# Sequence changes in a nanobody designed against Catenibacterium Prp

The target was the ribosomal processing cysteine protease Prp from Catenibacterium: MTHVDVVYHAGQIQSIKVEGHAGQDEYGKDLACAGISTAVVGIYNMLEAKGFMKDGNLANVESGYSYFEIFNNREDYQIILETLLKILETVEYSYEQYVKINTREV

The starting binder was a nanobody (VHH): QVQLQESGGGLVEAGGSLRLSCLGSGLDDDPNSMGWFRQAPGKEREFVASIITEIDLTNYADSVKGRFTISRDNAKNTVYLQMSSLKPEDTAVYYCAGIYENVGIVWGQGTQVTVSS

Here is the predicted structure of the unmutated complex.
């Protein structure tokens, strides 16, 4: 099961954590994990290119841990992270037994 | 209420060292991550260093890489910034920040570091 935890502050994304998306042999789970892994790597690369490391933290560990968090927000970071969330929601819709998205406001 | 308090700032000659501390109070849980930022007069606040506590992953701004070290003492709810080979351009107010699961981001009030030549 891939777990996605999204934290909002003042209606804006504060952090996204994705765990358990490492490759598996089970049919359907392998497809979900591949889709999620591609999405997190793509968003990681986009944020890095935008200089995100000056304003937040990025982690992407091949064993299935990805983390995006904001210390100093910018509008473009929100658009990029909202895009990631929409992609993850799309995977969840197609593979609901393998993906769980939880959101909360702090 | 969660609060962060920086200490260890001061005046130091170029080439010297300082150790900043950031003590968290009113916290029941460890932060998800901690970071140090700095702001020089007339400039925007800039990233210095951070640590993702779950995986002990550290990150540094290029301008401080090899000179500054972030570390954490879980037992004391404290994060440190060891600064060495200090330069006049390191002069700034240094802010600690933490991201906590139940409150989000918390900022300290800052500690002044002044590096003279």
């Amino acid at each position: 099961m891939t777990h996605v935890d999204v934290v909002y502050h003042a209606g804006q994304i504060q952090s996204i954590k994705v765990e358990g998306h490492a490759g598996q042999d089970e049919y359907g789970k392998d497809l979900a994990c591949a889709g999620i892994s591609t999405a997190v790597v793509g968003i990681y690369n986009m944020l890095e290119a935008k200089g995100f490391m000056k304003d937040g933290n990025l982690a992407n560990v091949e064993s299935g841990y990805s983390y995006f968090e904001i210390f100093n927000n910018r509008e473009d970071y929100q658009i990029i992270l909202e895009t990631l969330l929409k992609i993850l929601e799309t995977v969840e819709y197609s593979y609901e037994q393998y993906v769980k998205i939880n959101t909360r406001e702090v | 209420q969660v609060q962060l308090q920086e200490s260890g700032g001061g005046l130091v000659e170029a080439g010297g060292s300082l150790r900043l501390s950031c003590l968290g109070s009113g916290l029941d849980d460890d932060p998800n991550s901690m970071g140090w930022f700095r702001q020089a007069p007339g400039k925007e606040r800039e990233f210095v260093a951070s640590i993702i506590t779950e995986i002990d992953l550290t990150n540094y701004a290029d301008s401080v890489k090899g000179r500054f070290t972030i570390s954490r003492d879980n037992a004391k709810n404290t994060v440190y910034l060891q600064m060495s080979s200090l330069k006049p351009e390191d002069t700034a107010v240094y802010y600690c920040a933490g991201i906590y699961e139940n409150v989000g981001i918390v900022w300290g009030q800052g500690t002044q570091v002044t590096v003279s030549s």

All structures and binding effects described here were computed, and none was measured. Residues are numbered sequentially along each chain, without an antibody numbering scheme.

The site lay mostly on the target's strands. Beside them, target loop residue F71 was surrounded by binder F37 and W107 from the framework and A97, I99 and I105 from CDR3. In CDR1, S33 hydrogen-bonded to target E69, while CDR2 reached target K17, M53, N57, A59, Y65 and Y67. Binder F47 rested against target helix residues M53 and K54, and binder E101 formed a salt bridge with target R104.

Each mutant was compared with the parent sequence, meaning the best design up to that point. All changes were in the binder.

## 1. S50→Q + N59→L + N102→D

Consider S50→Q + N59→L + N102→D, which greatly worsened predicted binding. In the parent sequence, CDR2 residues S50 and N59 both hydrogen-bonded to target N57, N59 also lay against target M53, and CDR3 residue N102 grazed target R104 and V106. The mutant could not be placed reliably. Disturbed hydrogen bonding was one possible cause, but no change was isolated.

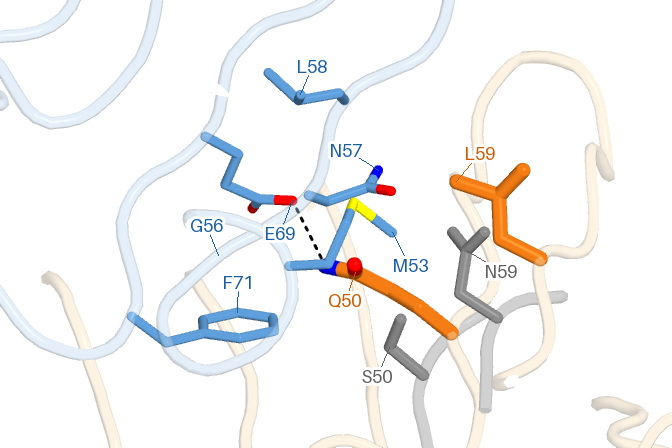
S50→Q and N59→L near target M53, N57, E69 and F71, with old side chains in gray, new ones in orange and target residues in blue. Dashes in these pictures mark polar contacts in a single prediction; the text counts only contacts that most of the models share.

## 2. T53→V + L57→K + V103→T

When T53→V + L57→K + V103→T was introduced, the modelled complex was tighter, and this mutant became the parent sequence. In CDR2, L57 had rested on target A59, whereas K57 hydrogen-bonded to the backbone of target L58. Binder position 53 made no lasting contact either way, and position 103 remained peripheral. Lysine's long reach to a backbone acceptor may have outweighed the packing lost between binder F47 and target M53 and between binder E101 and target R104, although it was not tested alone.

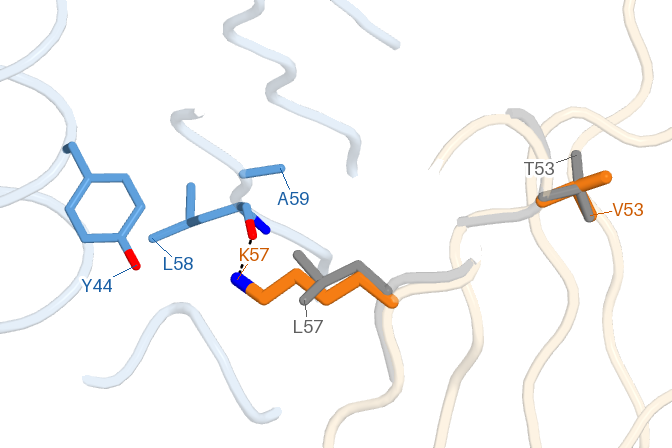
L57→K and T53→V with target Y44, L58 and A59.

## 3. G98→S

Predicted affinity for the G98→S mutant stayed about the same, and the change was not kept. Glycine and serine at this CDR3 position both only brushed target F71, so the added hydroxyl apparently found no partner on the target.

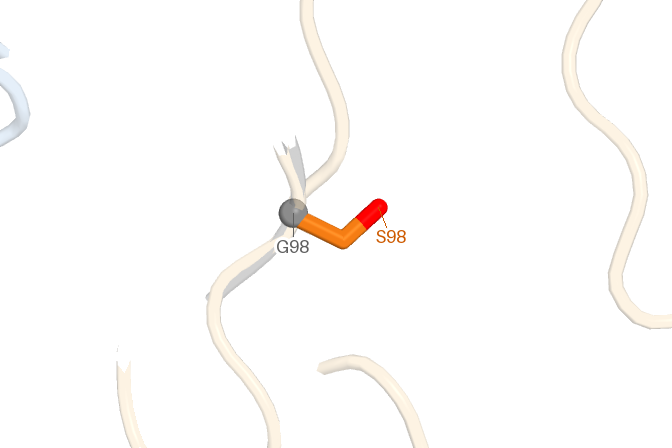
G98→S, with no target residue near enough to be drawn.

## 4. S33→L + A97→L + G104→E

Consider S33→L + A97→L + G104→E, which made predicted binding far worse. Binder S33 had hydrogen-bonded to target E69, A97 had lain against target F71, and G104 had skimmed target Q14 and V106. No dependable pose emerged. A leucine side chain cannot supply serine's hydrogen bond, and enlarging three small residues may also have crowded the interface.

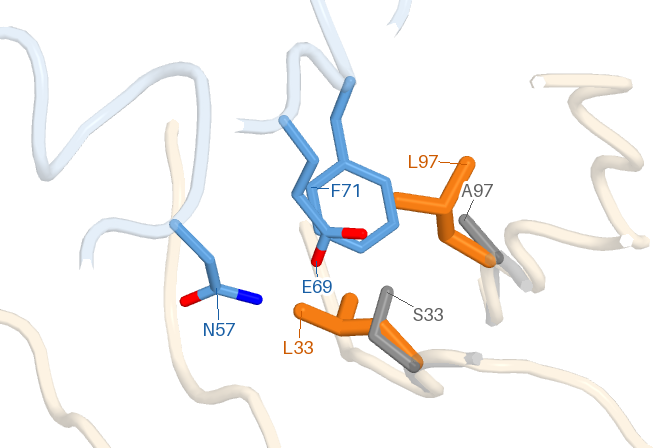
S33→L and A97→L laid onto the parent sequence's pose, with target N57, E69 and F71.

## 5. E54→P + N59→L + N102→S

When E54→P + N59→L + N102→S was introduced, the computed complex was much weaker. In CDR2, proline kept the packing of E54 against target Y65 but lost its hydrogen bond to that residue and its salt bridge to target K17. Binder positions 59 and 102 kept their contacts.

Elsewhere, new packing appeared at target V61 and Y67, but binder F47 and A97 lost theirs on target K54 and F71, and binder E101 approached the like-charged target D5. The missing polar bonds plausibly contributed, as might proline's constraint on the loop.

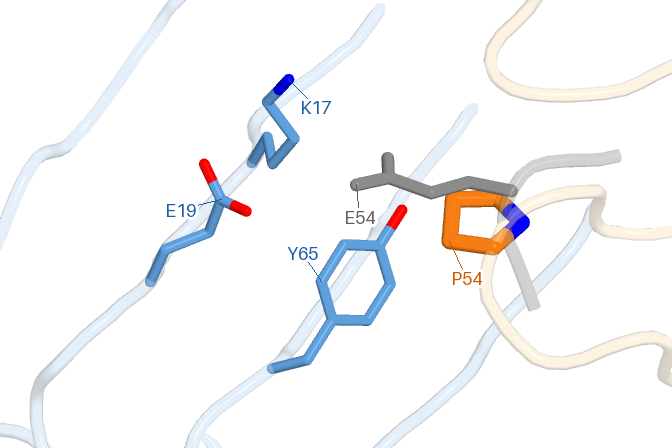
E54→P with target K17, E19 and Y65.

## 6. P31→L

Predicted affinity for the P31→L mutant went up, and the change was carried forward. Neither residue at this CDR1 position held a stable contact with the target, so the contacts did not explain the gain. Removing proline may have let the loop settle more favorably.

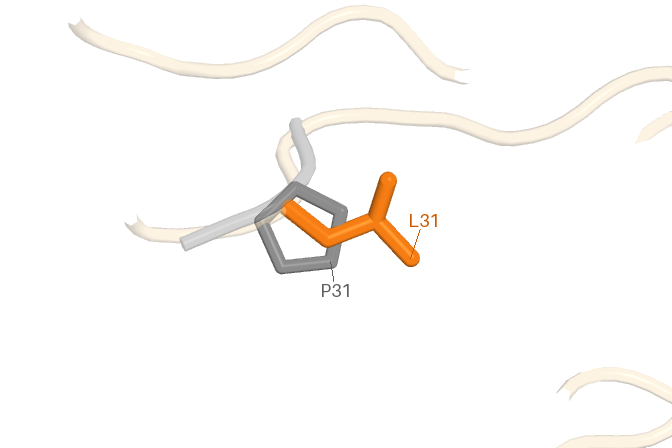
P31→L, with no target residue within drawing range.

## 7. G35→F + I55→F + N59→L

Consider G35→F + I55→F + N59→L, which sharply reduced predicted binding. Binder G35 had lightly touched target F71, while I55 and N59 had rested on target Y65 and M53, respectively. The mutant's placement was uncertain. A ring at position 35 might have taken space needed by target F71, though either accompanying change could have contributed.

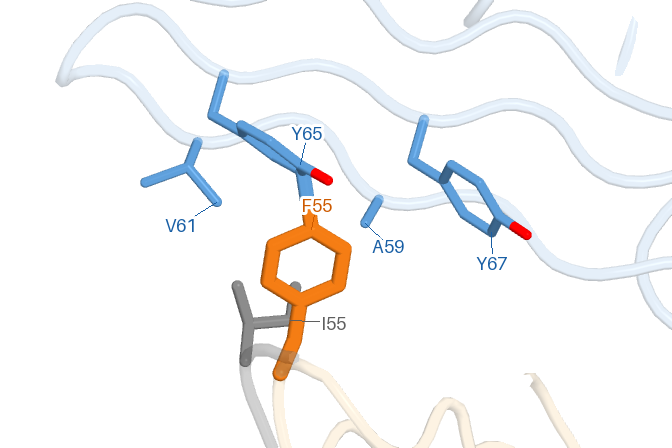
I55→F with target A59, V61, Y65 and Y67.

## 8. D30→T

When D30→T was introduced, the modelled complex was about as tight as before, and the parent sequence was retained. Neither side chain at this CDR1 position engaged the target consistently, which fitted the indifference to losing a negative charge.

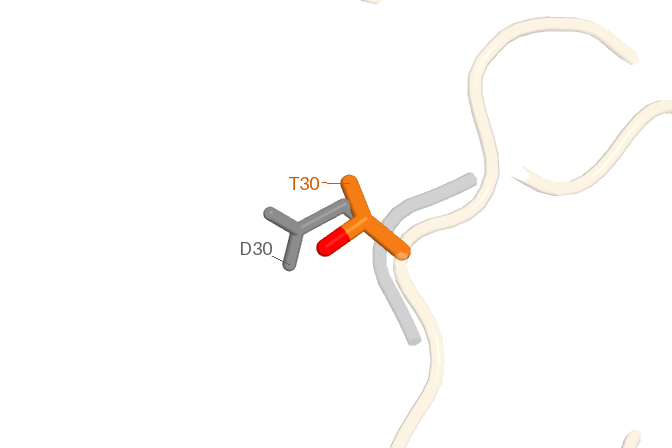
D30→T, with no target residue close enough to show.

## 9. S33→D + S50→G + T103→N

Predicted affinity for the S33→D + S50→G + T103→N mutant fell steeply. Binder D33 hydrogen-bonded to target N57 but set a negative charge against target E69, serine's former partner. G50 lost the hydrogen bond to target N57, and N103 made no lasting contact.

The pose shifted, costing binder K57 its backbone hydrogen bond, E101 its salt bridge and W107 its packing on target N72. Repulsion between the two carboxylates was a plausible trigger, though not an isolated one.

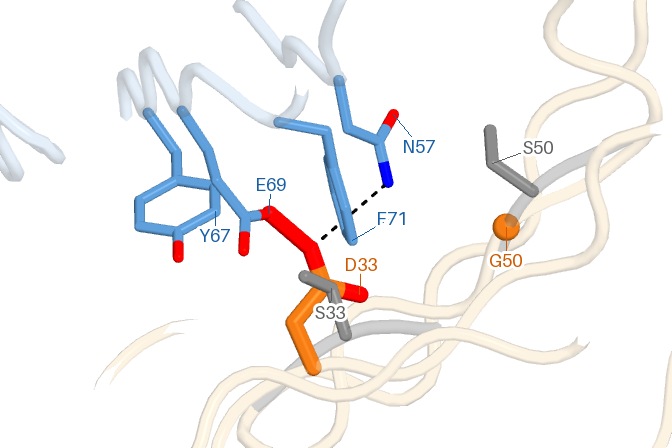
S33→D and S50→G with target N57, Y67, E69 and F71.

## 10. S33→A

Consider S33→A, which by itself greatly worsened predicted binding. Alanine lacks serine's hydroxyl, and the hydrogen bond to target E69 gave way to a glancing contact. So large a loss from so small a change suggested that this bond was central to the interface, and its absence may also have hurt mutants 4 and 9.

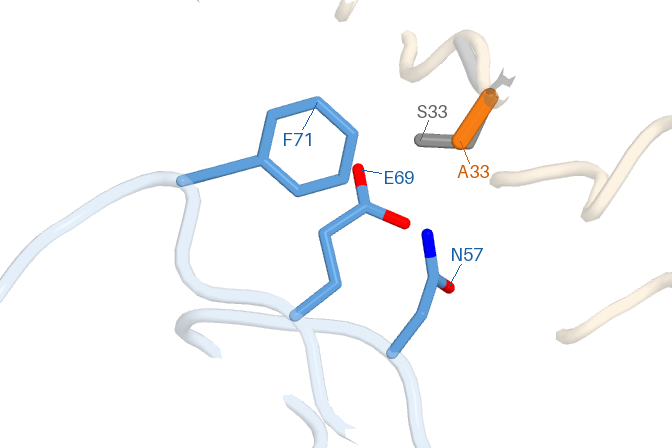
S33→A with target N57, E69 and F71.

## 11. I105→L

When I105→L was introduced, computed binding was essentially no different, and the change was dropped. In CDR3, isoleucine had lain against target Q14 and F71, whereas leucine retained only F71. Either aliphatic shape seemed adequate to cover the aromatic ring.

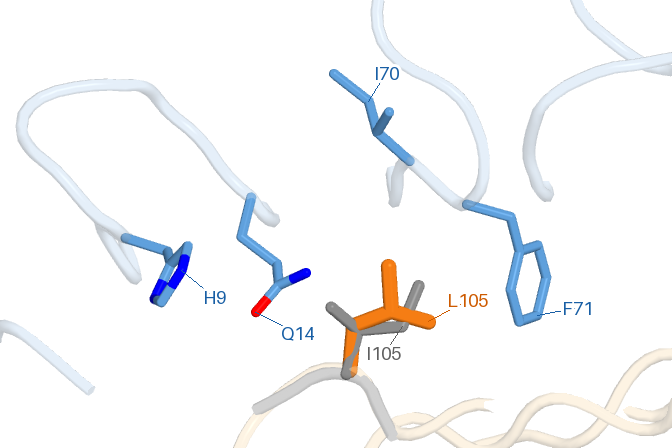
I105→L with target H9, Q14, I70 and F71.

## 12. I55→W + I99→R + N102→W

Predicted affinity for the I55→W + I99→R + N102→W mutant went down, and the nanobody adopted a different pose. Binder position 55 moved from target Y65 to V41, and W102 found no steady partner. Where I99 had packed against target E69 and F71, R99 formed a salt bridge with target E48, lay against target M53 and L58, and hydrogen-bonded to the backbone of target G56. These contacts apparently did not make up for the original arrangement.

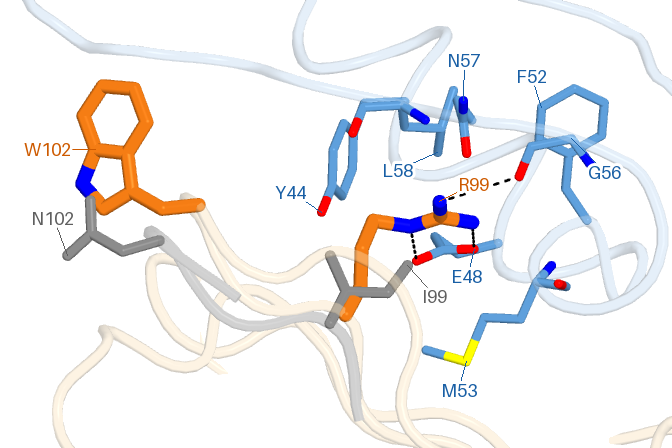
I99→R and N102→W, with the old binder laid onto the new pose, near target E48, M53, G56 and L58.

## 13. D30→T + M34→A + N59→S

Consider D30→T + M34→A + N59→S, which improved predicted binding and became the parent sequence. Binder T30 still had no stable target contact, position 34 grazed target F71 before and after, and S59 touched target M53 more lightly than asparagine had. The contacts offered no explanation. Since D30→T alone had been neutral, the gain more likely involved the smaller side chains at 34 or 59, or the combination.

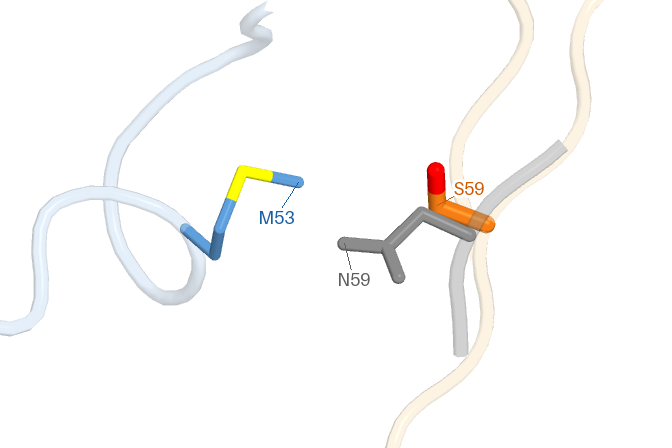
N59→S beside target M53.

## 14. S33→A + S59→R + I105→M

When S33→A + S59→R + I105→M was introduced, the modelled complex was weaker. Binder R59 packed against target M53 and hydrogen-bonded to the backbones of target M53 and G56, while M105 stayed on target F71. However, A33 lost the bond to target E69, K57 its bond to target L58, and W107 its packing on target N72. Given mutant 10, the missing serine hydroxyl was the likeliest liability.

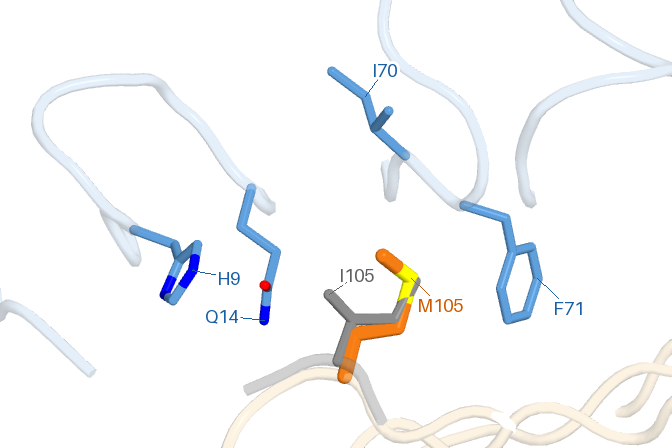
I105→M with target H9, Q14, I70 and F71.

## 15. E54→L

Predicted affinity for the E54→L mutant declined. Leucine still lay against target Y65 but could form neither the hydrogen bond to it nor the salt bridge to target K17. These bonds, also lost with proline in mutant 5, seemed worth more than relief from the nearby negative charge of target E19.

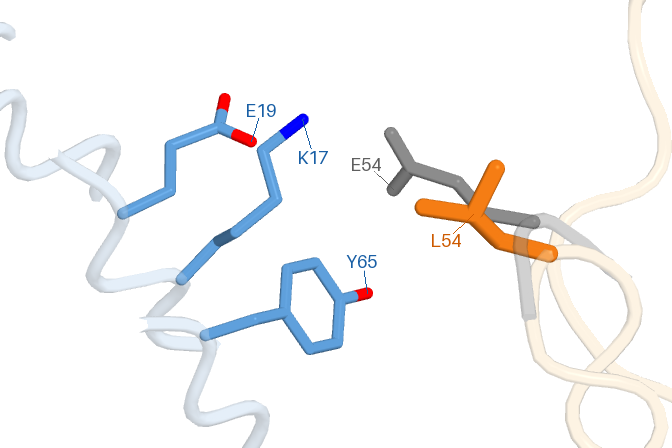
E54→L with target K17, E19 and Y65.

## 16. A97→S

Consider A97→S, which left predicted binding roughly unchanged and was not adopted. Serine packed against target F71 as alanine had, suggesting that this CDR3 position could tolerate some polarity in a small side chain.

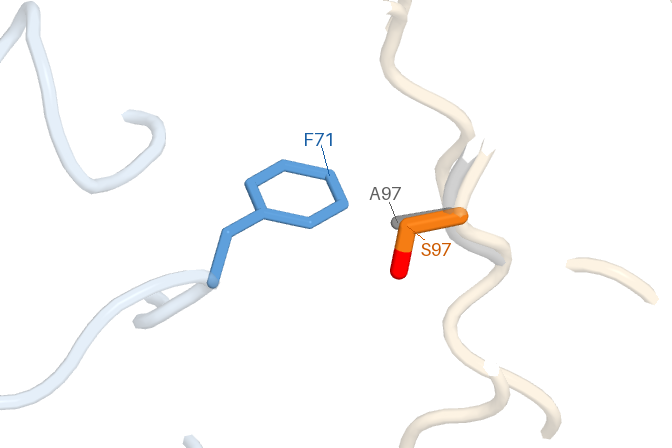
A97→S beside target F71.

## 17. S33→Y + S50→M + S59→G

When S33→Y + S50→M + S59→G was introduced, the predicted complex was far weaker and had no reliable pose. Binder S33 and S50 had hydrogen-bonded to target E69 and N57, respectively, while S59 had only brushed target M53. Bulky replacements at 33 and 50 may have both broken these bonds and held the surfaces apart.

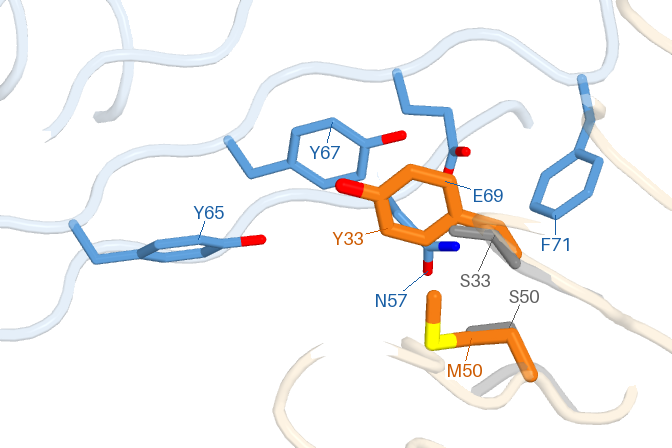
S33→Y and S50→M laid onto the parent sequence's pose, with target N57, Y67, E69 and F71.

## 18. S50→A

Predicted affinity for the S50→A mutant stayed about level, and the parent sequence was kept. Alanine exchanged the hydrogen bond to target N57 for packing against target F71. That bond therefore appeared replaceable, and its loss alone was unlikely to explain mutants 1, 9 and 17.

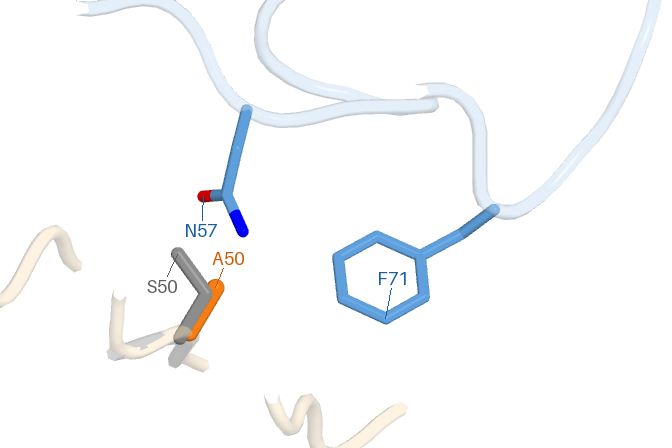
S50→A with target N57 and F71.

## The final design and the preferences of the target

The best design was mutant 13, which carried D30→T + P31→L + M34→A + T53→V + L57→K + N59→S + V103→T. It had a confidently modelled interface and was predicted to bind far better than the starting nanobody.

Its sequence was: QVQLQESGGGLVEAGGSLRLSCLGSGLDDTLNSAGWFRQAPGKEREFVASIIVEIDKTSYADSVKGRFTISRDNAKNTVYLQMSSLKPEDTAVYYCAGIYENTGIVWGQGTQVTVSS

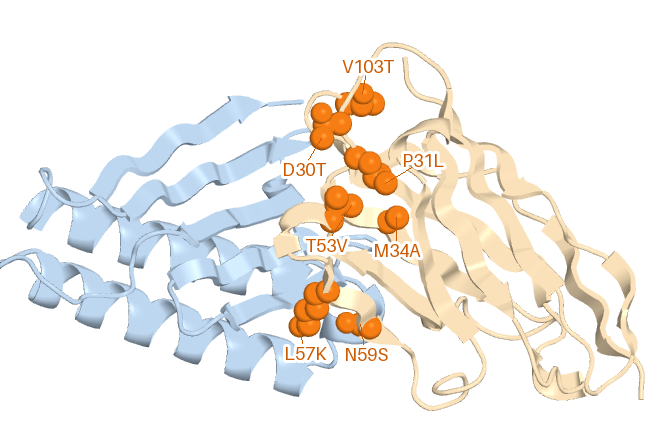
The final complex, with the target in pale blue, the binder in pale orange and side chains that differ from the start as orange spheres.

The predictions favored keeping two polar anchors, each supported by a single change: a small hydroxyl donor, serine, at binder position 33 for target E69, and glutamate at 54 for target K17 and Y65. They also favored a largely hydrophobic surround for target F71, built from binder F37, A97, I99, I105 and W107, with serine tolerated at 97 and leucine at 105. Position 50 accepted serine or alanine. Binder I52 and I55 on the target's tyrosines and E101 on target R104 persisted, though none was tested alone.

The predicted gains arose around this core. Leucine at 31 helped by itself, without a steady target contact, whereas lysine at 57, which reached the target backbone, and smaller residues at 34 and 59 were favored only as parts of combinations.

The predictions disfavored removing the hydroxyl at 33 or the carboxylate at 54. On the weaker evidence of combined changes, they also argued against a negative charge facing target E69, arginine at 99, and bulky side chains at 33, 35, 50 and 97.